# A minibinder against CD2-associated protein-like

The starting design is a 75-residue minibinder that lays two helices against CD2-associated protein-like from Clupeocephala. All structures and binding outcomes here are computational estimates, and none has been measured.

Target, possibly a single domain: MEVLVLLDFEATMSDELTVHVGDVVKNVSKGKEEGWLEGELRGKRGMFPSNFAKEVPVYLIGDSNREPRSMRKCKFPL

Starting design: MDEEKEELLEEIYKDFMANVKNQLQRMKKRGINLSKEELKKIFKKQFEKNLKTLGLDDFDEEKFEKQIDEILEKQ

Predicted structure:
Amino acid sequence: MEVLVLLDFEATMSDELTVHVGDVVKNVSKGKEEGWLEGELRGKRGMFPSNFAKEVPVYLIGDSNREPRSMRKCKFPL
Amino acid sequence: MDEEKEELLEEIYKDFMANVKNQLQRMKKRGINLSKEELKKIFKKQFEKNLKTLGLDDFDEEKFEKQIDEILEKQ
Repeated sequence: MEVLVLLDFEATMSDELTVHVGDVVKNVSKGKEEGWLEGELRGKRGMFPSNFAKEVPVYLIGDSNREPRSMRKCKFPL
Repeated sequence: MDEEKEELLEEIYKDFMANVKNQLQRMKKRGINLSKEELKKIFKKQFEKNLKTLGLDDFDEEKFEKQIDEILEKQ
């Protein structure tokens, strides 16, 4: 499972993963604690907030909910 | 203020505060005890960064601190 990060999170503990808007986190699974996911980004694995990211649909690559405005109107991947 | 902007800010606010609660739970579990003022500083910095990335550079600081205080009181 992969997720698209929609809000920045900076790790506060050694087992947390720093993520930025637009990052796609790979090999995502439910984290060990409520409200967290665990995944891999740029060779690091850690926990990040589940409600700061959205699951990438299997048919959705390159579609972004924020860019561009004309693509938002279409509401589907290119 | 633009209604769409206001709605976006409210959604960000809701998601942010839910995660604040989760971060505090992790801190408790690990025996990390920071003062209320240190926690507010950390979370305020996080929130400002989130808004800046999304092109929102202003927020009601009193509302923010009040909600953080409410969360910390329940912890």

Binder helix 1 runs from target L7, past P49, F52 and W36, to an acidic patch around M13, where binder R26 and R30 form salt bridges. Helix 2 meets the target's L7–E10 loop and V21. Substitutions always refer to the binder, and each candidate is built on and compared with the incumbent, the best design so far.

## The acidic patch and the L7–E10 loop

E4Q+R26K ranks worse than the starting design. Position 4 has no stable target contact with either residue. Lysine at 26 keeps the salt bridges to target D15 and E16 but loses the one to E33, and binder N22 slips off target W36. Arginine's broader charged group probably spans the patch better, though neither substitution is tested alone.

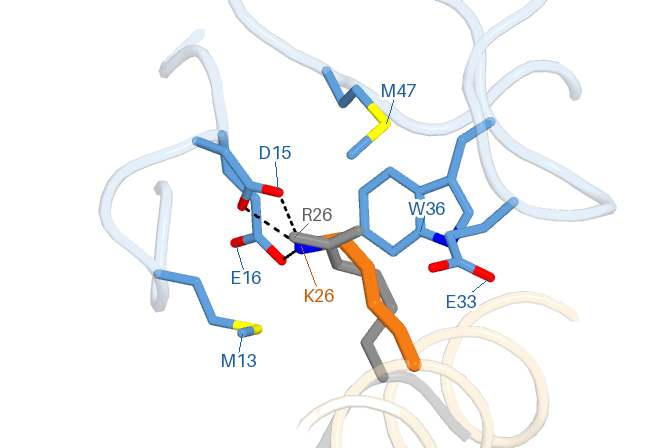
R26K beside target D15, E16, E33 and W36, with the old side chain gray, the new one orange and target residues blue. Throughout, dashed lines are the polar contacts of just the one model drawn; the text follows the consensus of the predictions, so the two can differ.

L54N is predicted to bind more weakly. Both side chains at this helix 2 position only graze target L6, L7 and V21, so the contacts explain little. A polar amide may be a poor match for those hydrophobic neighbours.

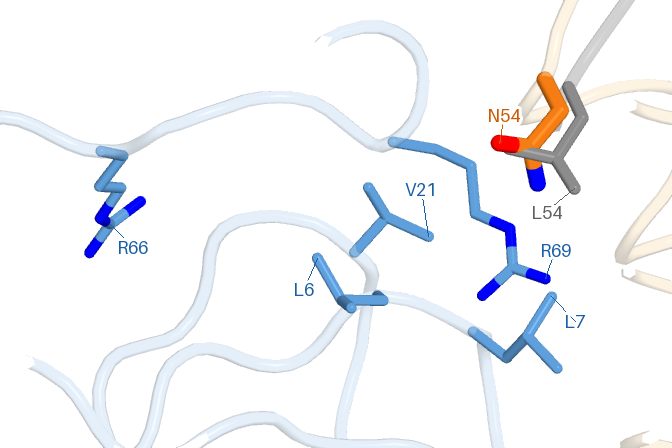
L54N with target L6, L7 and V21.

R30P+K49P scores far below the incumbent, and the candidate cannot be placed reliably on the target. The original residues form salt bridges to target D15 and E10, respectively. Proline removes both charges and may also distort both helices.

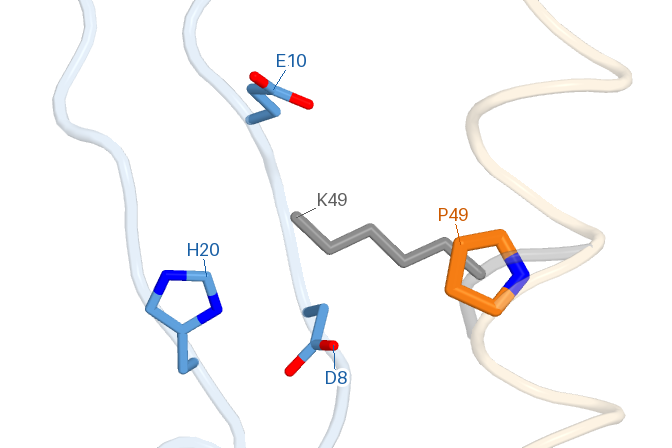
K49P laid onto the earlier pose, with target D8, E10 and H20.

With N50H, predicted binding is much weaker. Binder N50 rests against target L7 and hydrogen-bonds to the backbone of D8. The larger histidine ring may not fit that arrangement, but its position is too uncertain to tell.

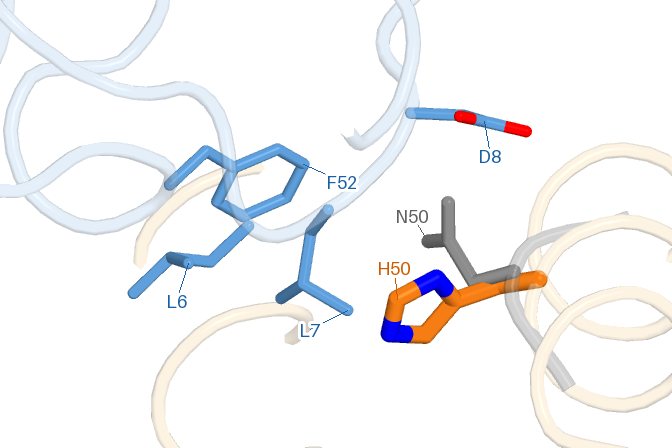
N50H laid onto the earlier pose, with target L6, L7, D8 and F52.

N50I also ranks far worse, with no dependable binding mode. An isoleucine side chain cannot hydrogen-bond to the backbone of target D8, so this design plausibly loses an anchor.

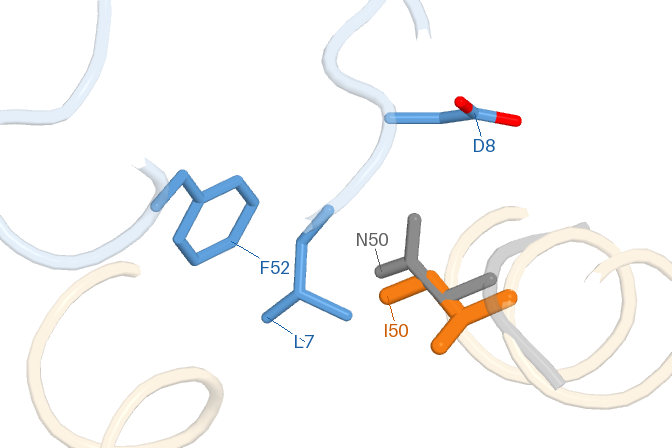
N50I laid onto the earlier pose, with target L7, D8 and F52.

D15W+R26N is predicted to destabilize the complex greatly, leaving its geometry unresolved. Binder D15 originally makes a backbone hydrogen bond to target N51. Tryptophan adds bulk there, while asparagine at 26 is short and cannot form salt bridges with the acidic patch. Either change could contribute.

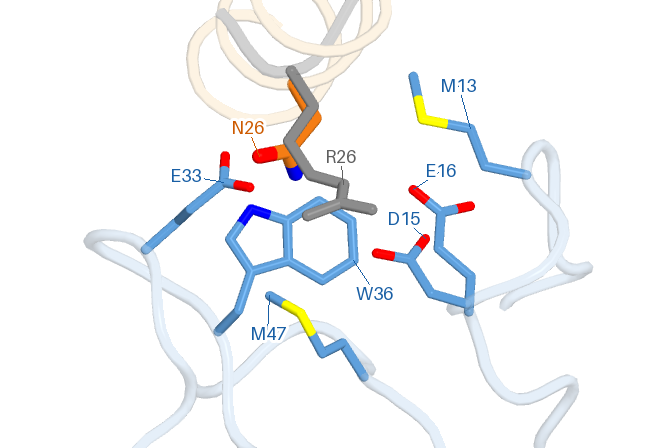
R26N laid onto the earlier pose, with target M13, D15, E16 and E33.

## The L7 surface and the surroundings of M13

D15I+N50I scores above the starting design and becomes the incumbent. Binder I15 keeps the backbone hydrogen bond to target N51 and adds packing against L7, N51 and F52. Binder I50 gives up its hydrogen bond and lies against target D8 and F52. Since N50I alone ranks far worse, D15I makes the difference in this pairing, perhaps by completing a shared hydrophobic cover over F52. D15I is not tested by itself.

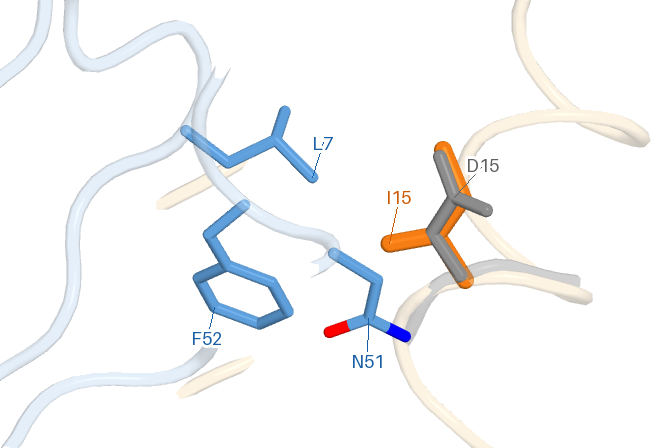
D15I with target L7, N51 and F52.

F16Y+R26W ranks far worse than this new incumbent and yields no trustworthy placement. Binder F16 only brushes target F52, whereas R26 pairs with three target acids and lies against M13, W36 and M47. Losing arginine is the likelier cause, although the added hydroxyl at 16 may matter too.

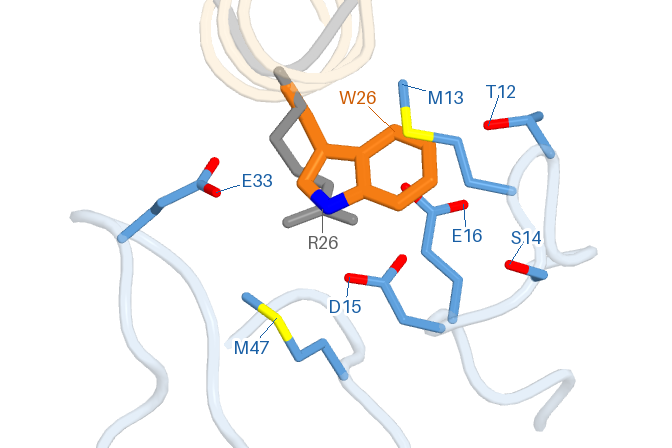
R26W laid onto the earlier pose, with target M13, D15, E16, E33 and M47.

L54Y is predicted to bind more tightly and is carried forward with both isoleucines. Where leucine hardly reaches the target, tyrosine packs against L6, L7 and V21 and hydrogen-bonds to the L6 backbone. Its ring and polar tip appear to suit a hydrophobic surface with an accessible backbone group.

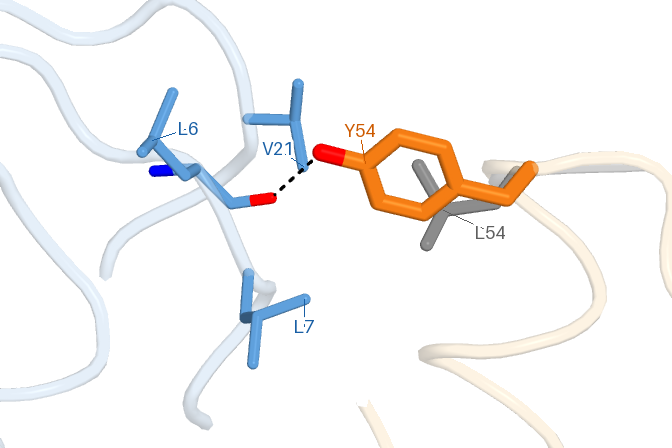
L54Y with target L6, L7 and V21.

R26Y scores far below the incumbent, and no clear pose emerges. This single substitution shows how much the prediction depends on position 26. An aromatic ring might pack near target M13 and W36, but it cannot replace the salt bridges to target D15, E16 and E33.

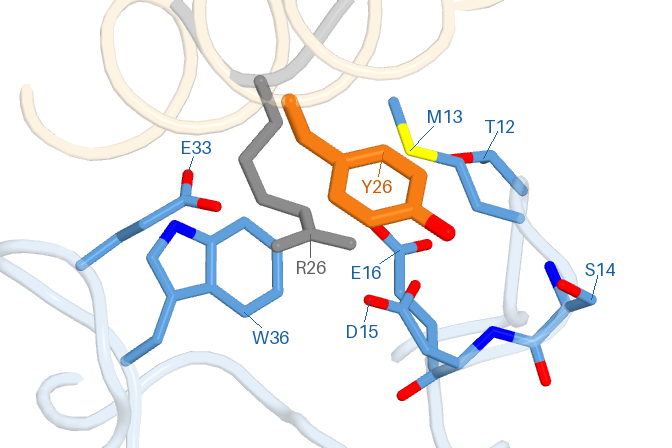
R26Y laid onto the earlier pose, with target M13, D15, E16, E33 and W36.

## Helix 1 across target W36

Predicted binding is weaker with Q23N. The shorter amide still touches target W36 and gains a hydrogen bond to T12, while binder M27 and Q46 pick up contacts with target T12 and E10, respectively. These gains do not explain the decline, and they show that added contacts need not improve a design.

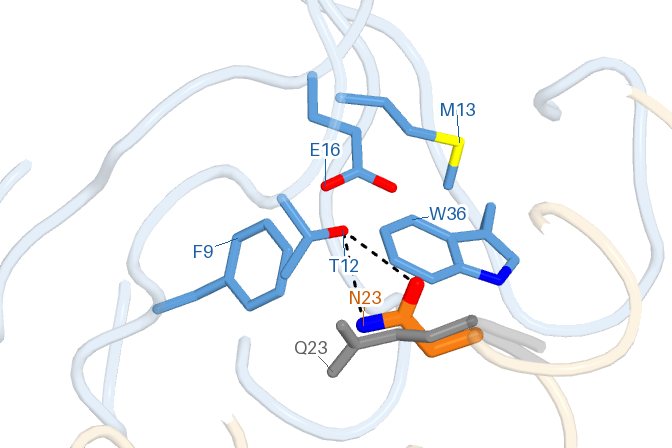
Q23N with target F9, T12, M13, E16 and W36.

Q23F+R30L is predicted to bind far more weakly, with no reliable arrangement of the complex. In the incumbent, Q23 lies on target W36, and R30 lies on target M13 while pairing with D15. Leucine removes that charge and phenylalanine may crowd W36, but the two effects cannot be separated.

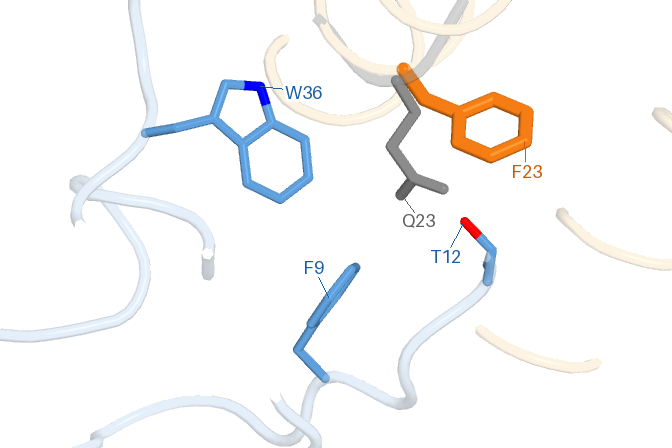
Q23F laid onto the earlier pose, with target F9, T12 and W36.

N19E+R30K ranks much worse, and its new contacts cannot be assigned. Binder N19 sits against target P49 and F52, a nonpolar spot where burying a glutamate could be costly. Lysine preserves the charge at 30 but may not reproduce arginine's geometry.

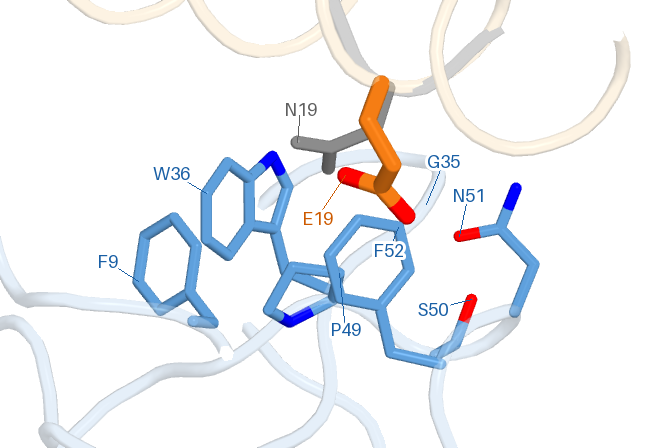
N19E laid onto the earlier pose, with target W36, P49, N51 and F52.

N19G+N22A scores below the incumbent. Glycine gives up most of the packing against target P49 and F52, while alanine stays on W36 and gains a backbone hydrogen bond to it. Other contacts shift as well: binder I15 loses its hydrogen bond to target N51, and binder I50 leaves target F52. The missing side chain at 19 and glycine's flexibility in a helix are plausible causes.

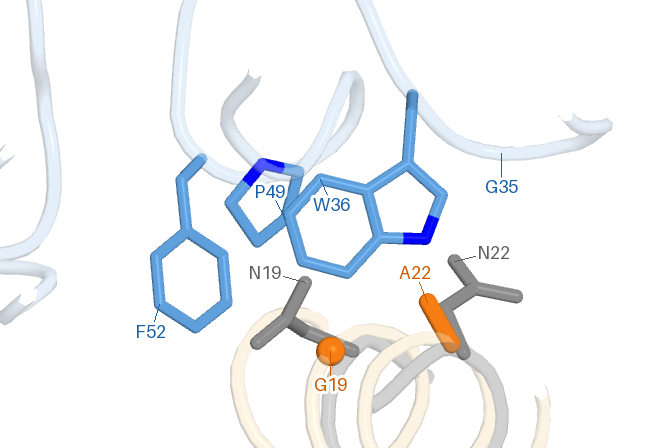
N19G+N22A, with the old binder laid onto the new pose beside target G35, W36, P49 and F52.

## The flanks at target V21 and W36

N22S+Y54T is predicted to destabilize the complex substantially. Serine keeps contact with target W36 and adds a hydrogen bond to it. Threonine merely skims target L7, losing tyrosine's packing and its bond to the L6 backbone. That loss probably contributes, as may the modest helix propensity of both new residues.

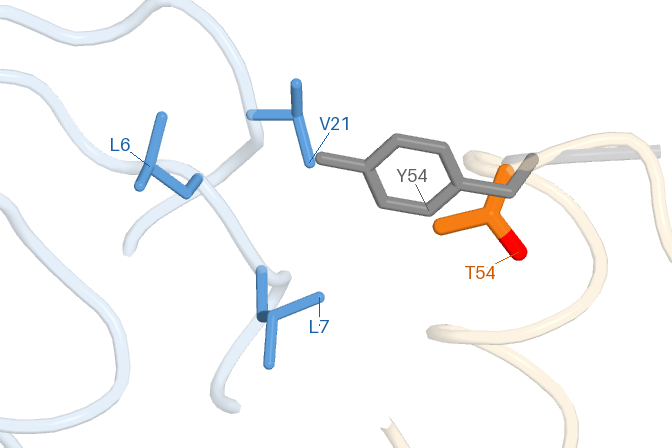
Y54T with target L6, L7 and V21.

I12V+Y54A ranks worse. Valine in helix 1 retains little of isoleucine's contact with target L7, alanine at 54 has no lasting target contact, and binder I50 also leaves L7. Thinner hydrophobic coverage is the likely reason, though the contacts do not explain why the drop is smaller than with N22S+Y54T.

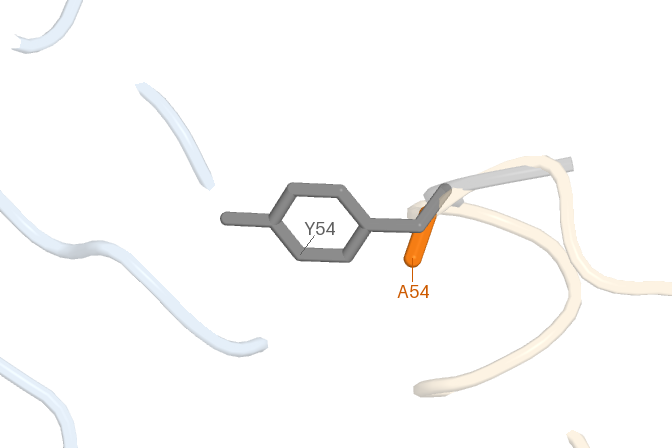
Y54A, with the old binder laid onto the new pose and no target residue near enough to draw.

N22A alone scores about the same as the incumbent and is not kept. Alanine rests on target W36 as asparagine does, so the amide seems dispensable. This points to N19G as the probable liability in N19G+N22A.

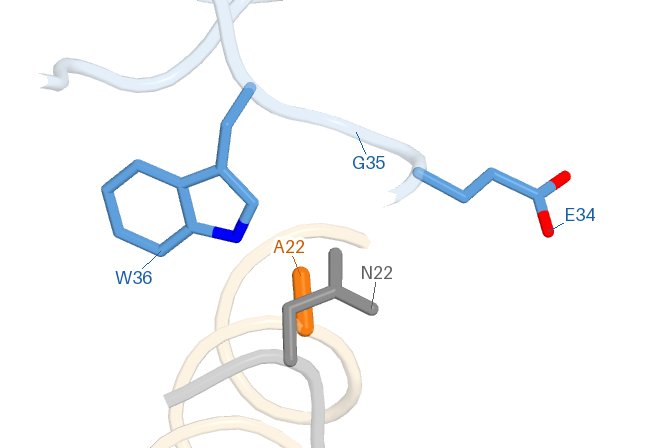
N22A with target E34, G35 and W36.

## The whole interface

The best design carries D15I+N50I+L54Y. It ranks far better than the starting design, and its interface is predicted with confidence.

Final design: MDEEKEELLEEIYKIFMANVKNQLQRMKKRGINLSKEELKKIFKKQFEKILKTYGLDDFDEEKFEKQIDEILEKQ

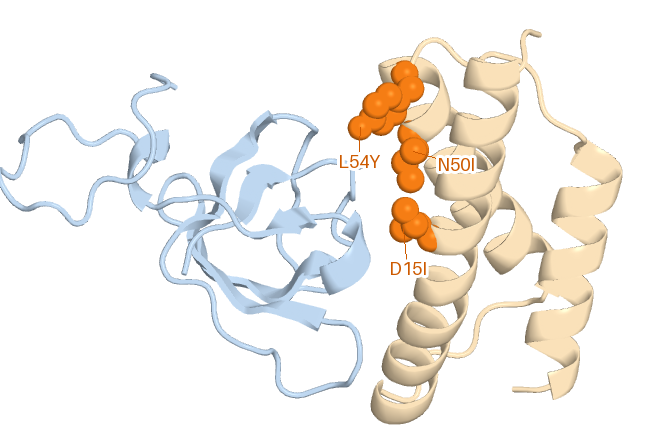
The final complex, with the target pale blue, the binder pale orange and the side chains from D15I+N50I+L54Y as orange spheres.

The predictions favor arginine at binder position 26, where it reaches target D15, E16 and E33 together. They also favor hydrophobic coverage of target L7 and F52 by binder I12, I15 and I50, with isoleucine at 50 supported only alongside I15. Tyrosine at 54 extends that coverage to target L6 and V21 and adds a hydrogen bond to the target backbone.

Along the middle of helix 1, the predictions support keeping N19 and Q23, while position 22 tolerates alanine. Binder R30 and K49 supply further salt bridges that look worth retaining, although they are changed only in combinations. The changes to avoid are replacing R26, putting a small or short polar side chain at 54 and, on less direct evidence, placing a charge at 19 or introducing proline or glycine into the contacting helices.